# Nanobody design against a DUF6869 domain protein

The target is a DUF6869 domain-containing protein from Gammaproteobacteria. Its site combines a partly hydrophobic helical face, an acidic loop and a neighboring patch with aromatic side chains.

Target sequence: MSDDSIDEWWKGISDKSLCEFIQKWFAEIDLDDEENTPRGSDVVMMNFLASDEFQWSFIIKVFELAYDARHLETMAAGPVEHLLAFHGDKYISEIETLSSANENFAWMMTGVWQHKMSDEVWARVQKIQGSCEQ

Starting nanobody: QVQLQESGGGLVQAGDSLRLSCTTSGSLLSLLLIGWFRQAPGEEREFGASIDRGGKSYYADSVKGRFTISRDNAKNTVYLQMNSLKAEDTAVYYCAAIPATRRRSYYEFAYWGQGTQVTVSS

Predicted structure:
């Protein structure tokens, strides 16, 4: 049996393997090499194929492991915007809570644009952004 | 701007196979992801399959095992081989792509073809 079962990593991945995945994704971000981003492709496809619960867990783990502003900026523009565009009603309250409790999370949220969010979700995001000293 | 042109759609019987092609106006290497969405009458557009620049394939559960995506960089063409077709595969199939350049929109499919009809009769 090959390890290709990891191709659908969002359906069943150990915490250790998820951390390793995220570190490889950060390495791609750190190199800023647009020609070799296989983990970037995986994250994009996770946004389209994974449950919203997994998307949320991924966002939380990424935030926990991030050590560079570019990681936070990338998660804001990608996974966080995607989650809010498609599942914002479900998750906006938790995002407000985390932003109130953690200045780095609130700062990360300043990188979020409305894009395809409902006006109602976007207004709540803007309130978070307006409370953050820039 | 990358233009996408689908071909190969048509009317087939349940159980048949069909191969769709998507030809790009530029190099496939300029694309992070390219693949296929489909939209049945009265339904929302849904993801079918995609392939990344390195050749890794992704499939929706509904087509996994029956559809195979592949790419030919020399011809700037992506193929969707559809086997064991069912009536529920009847849809307009759209080629769609994400550019490789990191920009705000690289987390969504920004380029779309006009679509090709696949009809599977029982």
């Amino acid at each position: 049996m090959s390890d290709d079962s990891i191709d659908e990593w969002w359906k069943g991945i150990s915490d250790k393997s998820l951390c390793e995945f995220i570190q490889k994704w950060f390495a791609e971000i750190d190199l800023d090499d647009e020609e070799n981003t296989p983990r970037g492709s995986d994250v994009v496809m996770m946004n389209f194929l994974a449950s919203d619960e997994f998307q949320w867990s991924f966002i939380i783990k990424v935030f926990e492991l991030a050590y560079d502003a570019r990681h936070l900026e990338t998660m804001a523009a990608g996974p966080v915007e995607h989650l809010l565009a498609f599942h914002g009603d479900k998750y906006i309250s938790e995002i407000e809570t985390l932003s109130s409790a953690n200045e780095n999370f609130a700062w990360m949220m300043t990188g979020v644009w409305q894009h395809k969010m409902s006006d109602e979700v976007w207004a709540r995001v803007q309130k978070i952004q307006g409370s953050c000293e820039q | 701007q990358v233009q996408l042109q689908e071909s190969g759609g048509g009317l087939v019987q349940a159980g048949d196979s069909l191969r769709l092609s998507c030809t790009t106006s530029g190099s496939l290497l300029s694309l992070l992801l390219i693949g296929w969405f489909r939209q049945a009458p009265g339904e929302e557009r849904e993801f079918g399959a995609s392939i990344d620049r390195g050749g890794k394939s992704y499939y929706a559960d509904s087509v996994k095992g029956r559809f195979t995506i592949s790419r030919d960089n020399a011809k700037n063409t992506v193929y969707l081989q559809m086997n064991s077709l069912k009536a529920e595969d009847t849809a307009v199939y759209y080629c769609a792509a994400i550019p490789a350049t990191r920009r705000r929109s690289y987390y969504e499919f920004a380029y779309w073809g006009q679509g090709t009809q696949v009809t599977v009769s029982s």

Numbering is sequential along each chain, not by an antibody scheme. All structures and outcomes here are model predictions, untested by experiment. Each step mutates the parent, the best binder so far.

## The helical face and the CDR2 contacts

Step 1 is L32K+D52N+Y107F. Binder Leu32 grazes target Thr37, Ser41 and Val44, and Asp52 rests on Ser41. Binder Tyr107 lies against target Val44, Thr74 and Ala77 to Pro79. There is reason to expect stronger binding, and this variant becomes the parent. Lys32 hydrogen-bonds to target Thr37 and packs against Gly40 and Ser41, while Asn52 makes little contact. Phe107 reaches target Trp25 and Val43, a greasy recess that may favor a ring without a hydroxyl. The added positive charge could also suit this acidic site.

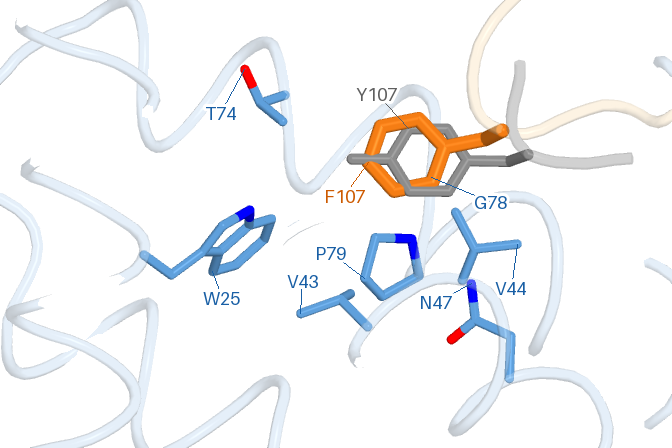
Y107F near target Trp25, Val43 and Val44, with the old side chain gray, the new one orange and target residues blue. Only one of the repeated predictions is pictured each time, with dashes for its possible hydrogen bonds; the description keeps to bonds found in a majority of the models.

Step 2 is N52T+Y58D+E108I. Binder Asn52 skims target Pro38 and Ser41, and binder Glu108 leans on His115. Binder Tyr58 covers target Ser41, Asp42 and Met45, hydrogen-bonding to Asp42. The predicted effect on binding is strongly detrimental. No reliable pose emerges, perhaps because Asp58 gives up the ring and puts an acid beside target Asp42.

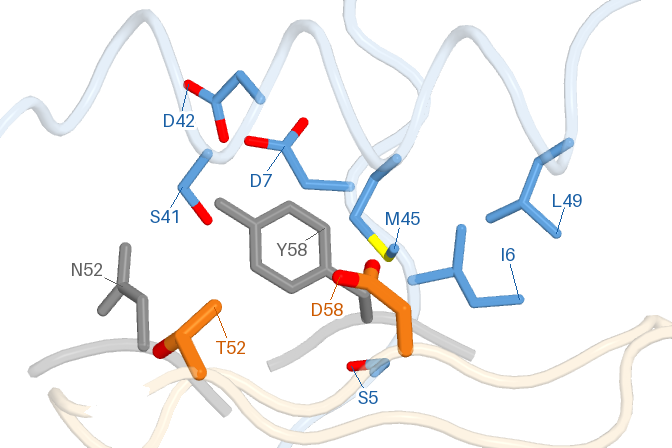
Y58D and N52T near target Ser41, Asp42 and Met45.

Step 3, Y58V+T101Y+R104I, replaces the same tyrosine and binder Thr101, which brushes target Glu34. It also removes Arg104, which pairs with target Glu81, hydrogen-bonds to the Gly111 backbone and lies on Ala77 and Trp113. Against the target, the variant shows a large loss in computed affinity. Its placement is uncertain, but neither valine nor isoleucine can supply the polar bonds of the residue it replaces.

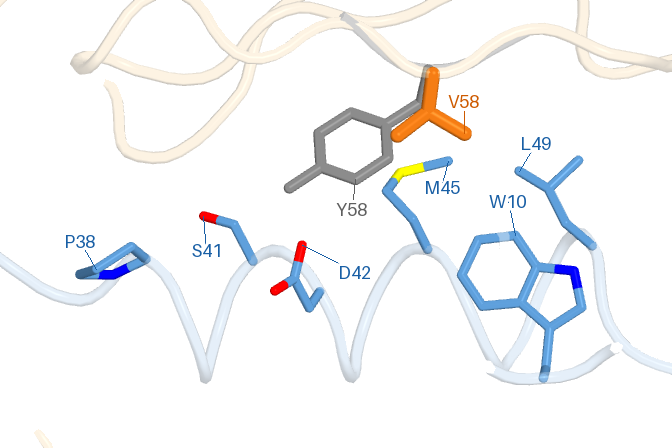
Y58V, laid onto the parent's pose, near target Ser41, Asp42 and Met45.

Step 4, N52V+R53K+Y58L, changes the lightly engaged Asn52, Tyr58 on the target helix, and Arg53, which holds target Glu35 by both side chain and backbone. Modelled engagement of the target wanes sharply, with no trustworthy complex. Leucine keeps hydrophobic bulk at binder position 58 and lysine keeps the charge at 53, so those properties alone may be insufficient.

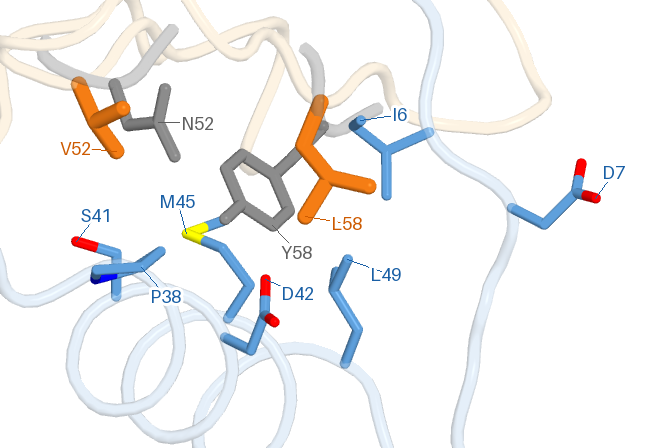
Y58L and N52V near target Pro38, Ser41, Asp42 and Met45.

Step 5 is L33F+Y59T+F107H. Binder Leu33 sits on target Ser41, Val44 and Met45, Tyr59 grazes Glu8 and Leu49, and Phe107 occupies the recess by Trp25. The predicted verdict is much worse binding. The binder shifts, with Phe33 keeping leucine's partners, Thr59 losing touch and His107 retaining only target Val44. Histidine is probably a poor match for that recess, and the bulkier Phe33 may push the binder out of position.

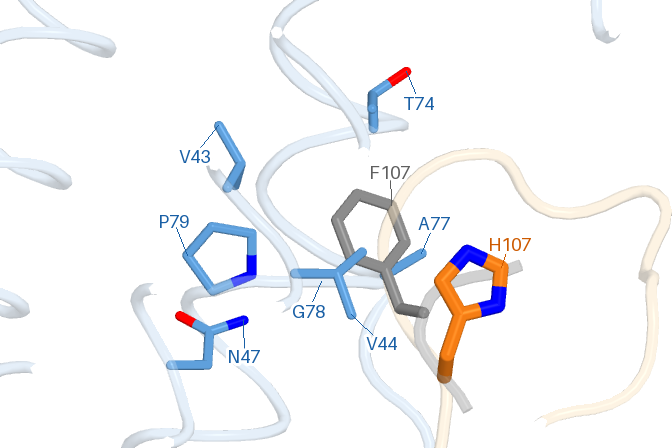
F107H near target Val43, Val44, Thr74 and Pro79.

Step 6, R53H+Y58E+F107Y, alters the binder's contacts with target Glu35, Asp42 and the Trp25 recess, respectively. Compared with the parent, the variant is expected to bind far more weakly, and it cannot be placed with confidence. The starting design accommodates Tyr107, so suspicion falls on the shorter, largely neutral His53 and on Glu58, another acid facing target Asp42.

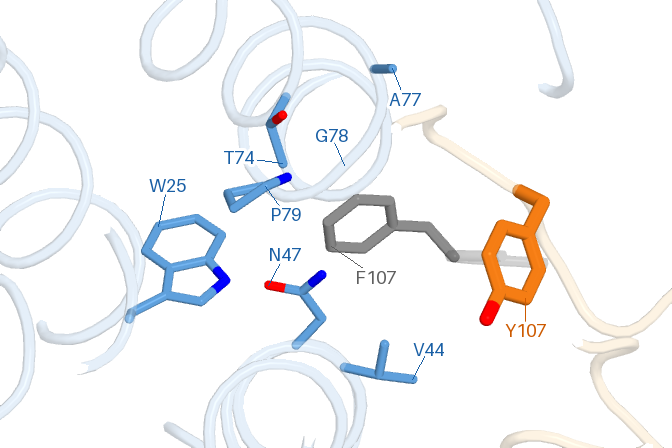
F107Y, laid onto the parent's pose, near target Trp25, Val44 and Pro79.

## The acidic loop and the surface under CDR3

Step 7 is K32N+S50T+R53Y. Binder Lys32 bonds to target Thr37, Ser50 just reaches Met45, and Arg53 grips Glu35. There is reason to expect much weaker binding. In a shifted pose, Asn32 hydrogen-bonds to target Ser41 and the Arg39 backbone, Thr50 stays marginal, and Tyr53 leaves Glu35. The new bonds apparently cannot make up for removing positive charge beside the acidic loop.

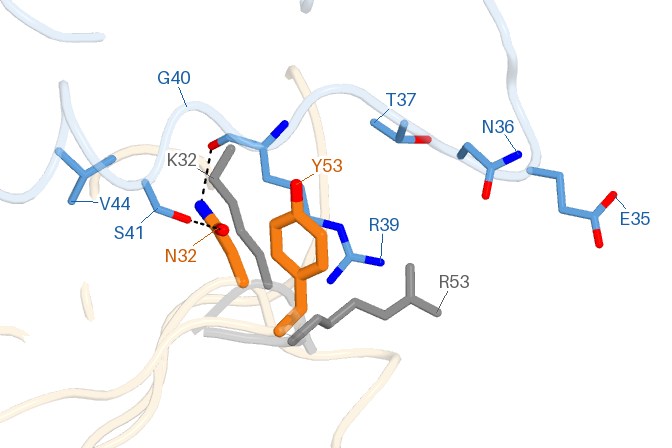
K32N and R53Y near target Glu35, Thr37, Arg39 and Ser41.

Step 8 is R104E+Y106F+F109L. Binder Arg104 spans target Glu81 and Trp113, Tyr106 skims Val44, and Phe109 rests on Phe48. The computed effect is highly unfavorable. The complex rearranges, leaving Glu104 loosely placed, Phe106 on target His82, Ala85 and Phe86, and Leu109 on His115. Reversing the charge next to target Glu81 plausibly unseats CDR3, as may losing the aromatic contact with Phe48.

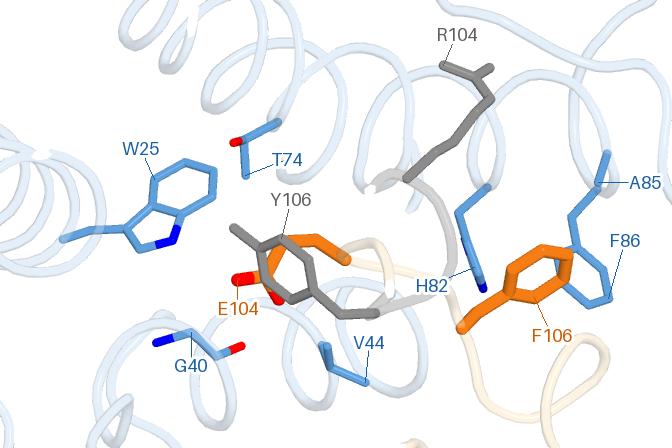
R104E and Y106F, with the parent laid onto the new pose, near target Val44, His82, Ala85 and Phe86.

Step 9, R53K+T101D+F109L, changes the binder arginine on target Glu35, the threonine near Glu34 and the phenylalanine on Phe48. The variant's predicted affinity falls steeply. As the pose moves, Lys53 keeps the salt bridge to target Glu35 but not the backbone bond, and Asp101 lies near the like-charged Glu34. Leu109 again trades target Phe48 for His115, suggesting that it cannot stand in for the ring.

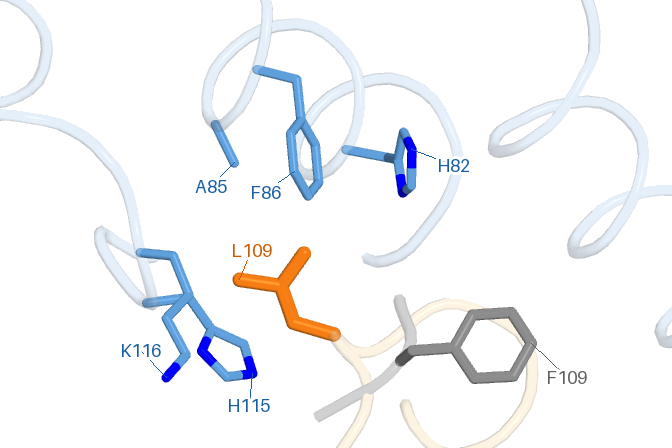
F109L, with the parent laid onto the new pose, near target His82, His115 and Lys116.

Step 10 is L33F+R102Y+F109M. Binder Leu33 and Phe109 lie on the target's Val44 to Phe48 stretch, while Arg102 pairs with Asp32 and touches Glu34. Engagement of the target is predicted to drop markedly. The binder moves, Phe33 finds no new partners, Tyr102 only brushes target Glu34 and Met109 has no lasting contact. Binder Arg103 takes over target Asp32, but Arg104 loses Glu81, so the damage is probably spread across the interface.

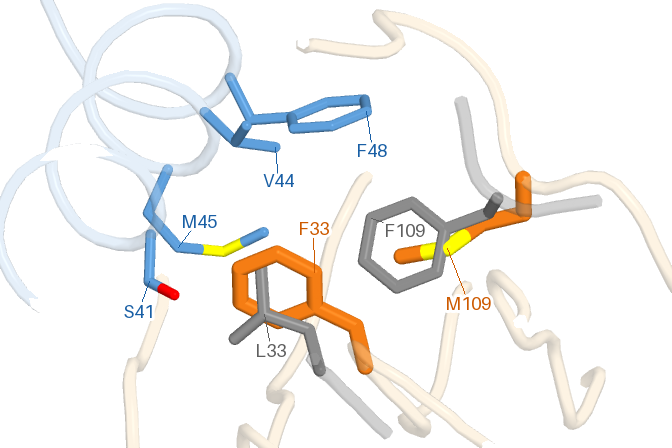
L33F and F109M near target Ser41, Val44, Met45 and Phe48.

Step 11, R53K+Y58E+R104Y, replaces the binder residues bonded to target Glu35, Asp42 and Glu81, respectively. The modelled verdict is far poorer binding, without a credible pose. Removing a positive charge and adding a negative one likely suits these acids badly. Every variant so far that lacks Tyr58 has had an unresolved pose, although each carries other mutations.

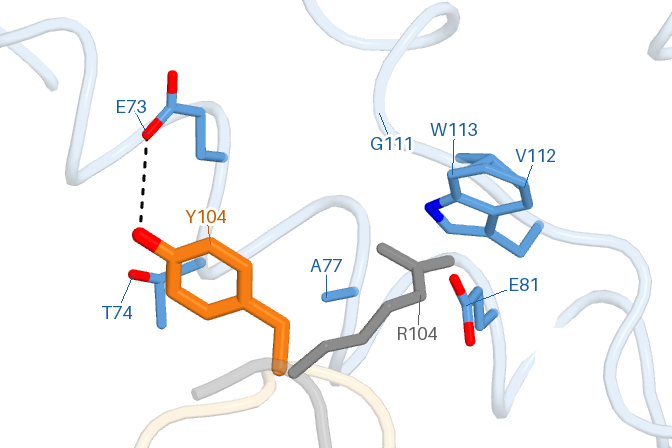
R104Y near target Ala77, Glu81 and Trp113.

## CDR3 around target Glu34 and Glu81

Step 12 is S57A+A100L+S105P. Binder Ser57 and Ser105 have no consistent target partner, and Ala100 only grazes Glu34 and Glu35. Set against the parent, this variant is predicted to bind more tightly, and all its mutations carry forward. Leu100 packs against both target glutamates, whose methylene groups offer some nonpolar surface. Binder Phe107 gains target Ala77, while Lys32 leaves Gly40 and Ser41. Ala57 and Pro105 stay clear of the target, though proline may help by stiffening CDR3.

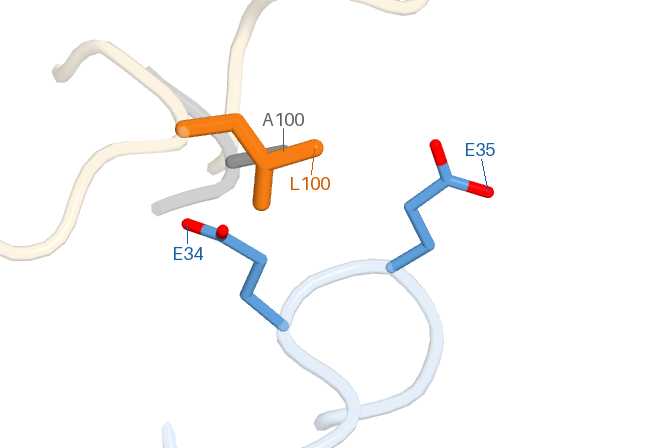
A100L beside target Glu34 and Glu35.

Step 13 is L31F+I98T+T101R. Binder Leu31 is out of contact, Ile98 brushes target Val44, and the Thr101 backbone hydrogen-bonds to Glu34. There is reason to expect tighter binding, making this the new parent. Arg101 forms salt bridges with target Asp32 and Glu34, the likeliest source of the gain, since neither Phe31 nor Thr98 holds the target.

The pose also shifts. Binder Arg102 now pairs with target Glu81 and bonds to the Ala77 backbone, Arg104 keeps Trp113, and Phe107 moves to His115 and Lys116. Binder Lys32 returns to target Ser41.

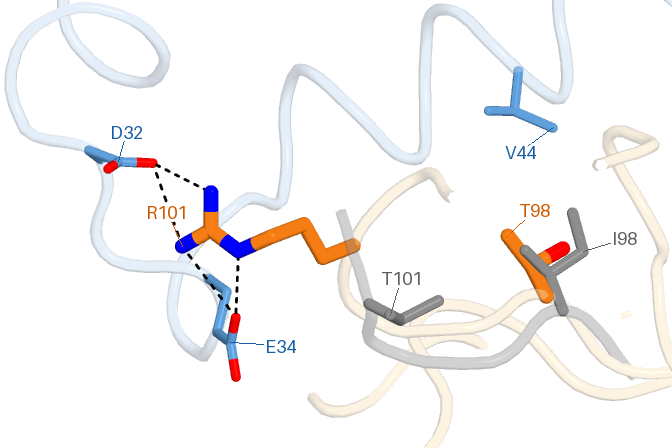
T101R and I98T near target Asp32, Glu34 and Val44.

Step 14, L33F+R101L+R102H, changes binder Leu33 on target Val44 and Met45, Arg101 on Asp32 and Glu34, and Arg102 on Ala77 and Glu81. The expected effect on binding is severely detrimental. Leu101 and His102 merely skim target Glu34, so lost charge pairing is a likely cause. Phe33 once more keeps the same partners in a displaced pose, and binder Arg53 lets go of target Glu35.

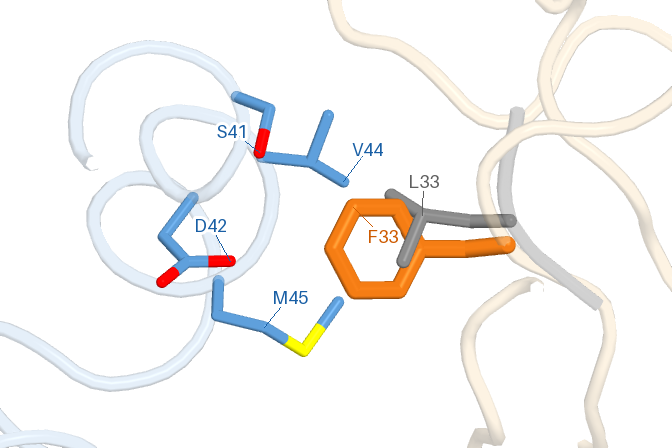
L33F near target Ser41, Val44 and Met45.

## The CDR1 and CDR3 flanks

Step 15 is K32Y+L100I+F107Q. Binder Lys32 lies on target Ser41, Leu100 on Glu34, and Phe107 on His115 and Lys116. Computed affinity for the target drops heavily, and no dependable pose is found. Losing the lysine's charge or the phenylalanine's ring could matter, but there are no contacts to settle it.

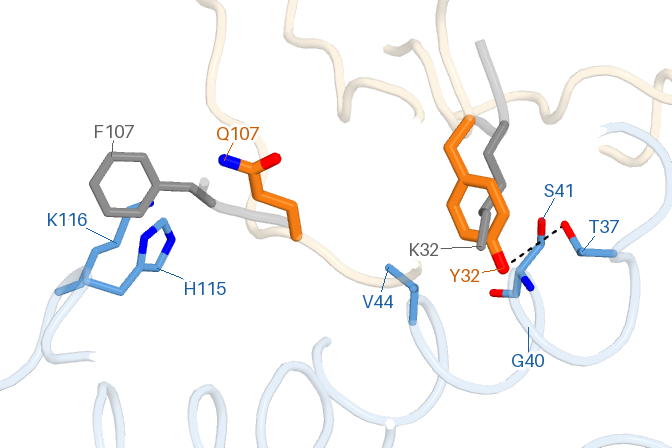
K32Y and F107Q near target Ser41, His115 and Lys116.

Step 16, N52V+L100S+F107H, replaces binder Asn52, loosely beside target Pro38 and Ser41, along with Leu100 on Glu34 and Phe107 on His115 and Lys116. Predicted engagement of the target weakens greatly. Val52 remains peripheral, Ser100 hardly reaches target Glu34, and His107 keeps only His115. Smaller, more polar side chains at 100 and 107 seem to loosen the fit, and binder Arg102 also loses its bond to target Ala77.

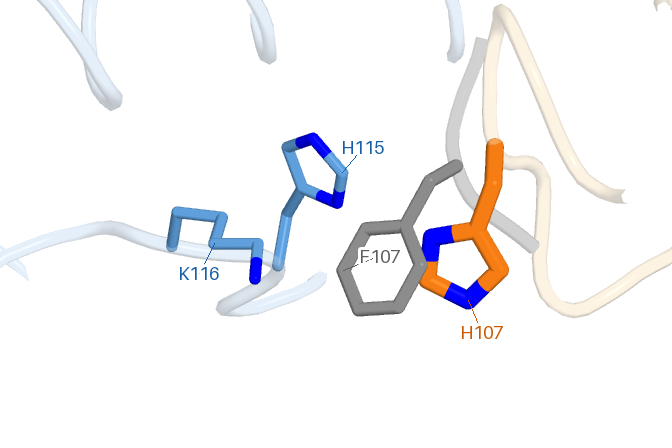
F107H beside target His115 and Lys116.

Step 17 is R53T+T98I+R104Y. Binder Arg53 holds target Glu35, Thr98 has no regular partner, and Arg104 rests on Trp113. The computed verdict is a large decline in binding. In a shifted pose, Thr53 scarcely reaches target Glu35 and Ile98 grazes Val44. Tyr104 keeps target Trp113 and hydrogen-bonds to Glu81, while binder Arg102 abandons Glu81 for Glu34. That hydrogen bond is probably poor compensation for the lost salt bridge and the weakened hold on Glu35.

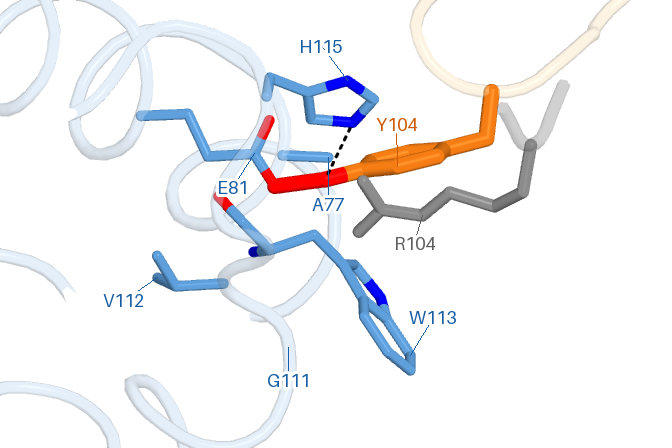
R104Y near target Glu81 and Trp113.

## The assembled interface

The best design comes from step 13 and carries L31F+L32K+D52N+S57A+I98T+A100L+T101R+S105P+Y107F. It has a confidently modelled interface and is predicted to bind far better than the starting nanobody.

Final sequence: QVQLQESGGGLVQAGDSLRLSCTTSGSLLSFKLIGWFRQAPGEEREFGASINRGGKAYYADSVKGRFTISRDNAKNTVYLQMNSLKAEDTAVYYCAATPLRRRRPYFEFAYWGQGTQVTVSS

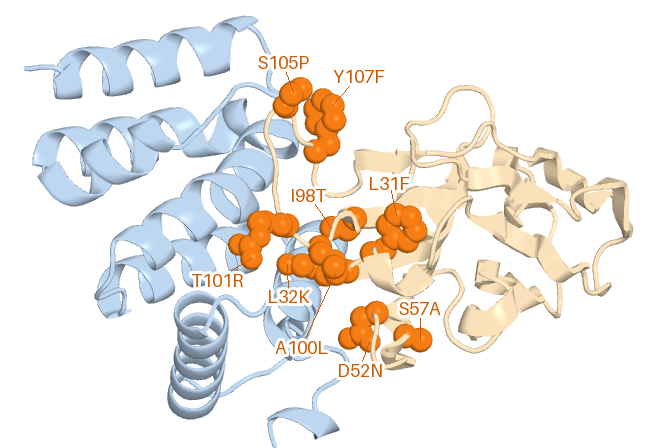
The final complex, with the target pale blue, the binder pale orange and side chains that differ from the start as orange spheres.

## What the predictions favor

No step isolates a single mutation, so these preferences are inferred from combinations.

On the target's helical face, the predictions favor a hydrophobic core. Binder Leu33 covers target Val44 and Met45, while binder Phe37, Phe47 and Phe109 together cover Met45, Phe48 and Leu49. Binder Tyr58 supplies both a ring against target Met45 and a hydroxyl for Asp42.

Around that core, they favor long, positive side chains. Binder Arg53 serves target Glu35, Arg101 serves Asp32 and Glu34, and Arg102 serves Glu81. Binder Lys56 and Lys64, never varied, pair with target Asp42 and Glu8. On the flanks, binder Lys32 meets target Ser41, Leu100 meets Glu34, Arg104 meets Trp113 and Phe107 meets His115 and Lys116. Binder Glu108 shows that an acid can fit where it has hydrogen-bond donors, here target Asn47 and His82.

The predictions argue against replacing binder Tyr58 or Arg53, even conservatively, and against enlarging Leu33 to phenylalanine. They also disfavor polar substitutes for Phe107, aliphatic ones for Phe109, and acids at binder positions 58, 101 or 104, which lie close to the target's own carboxylates.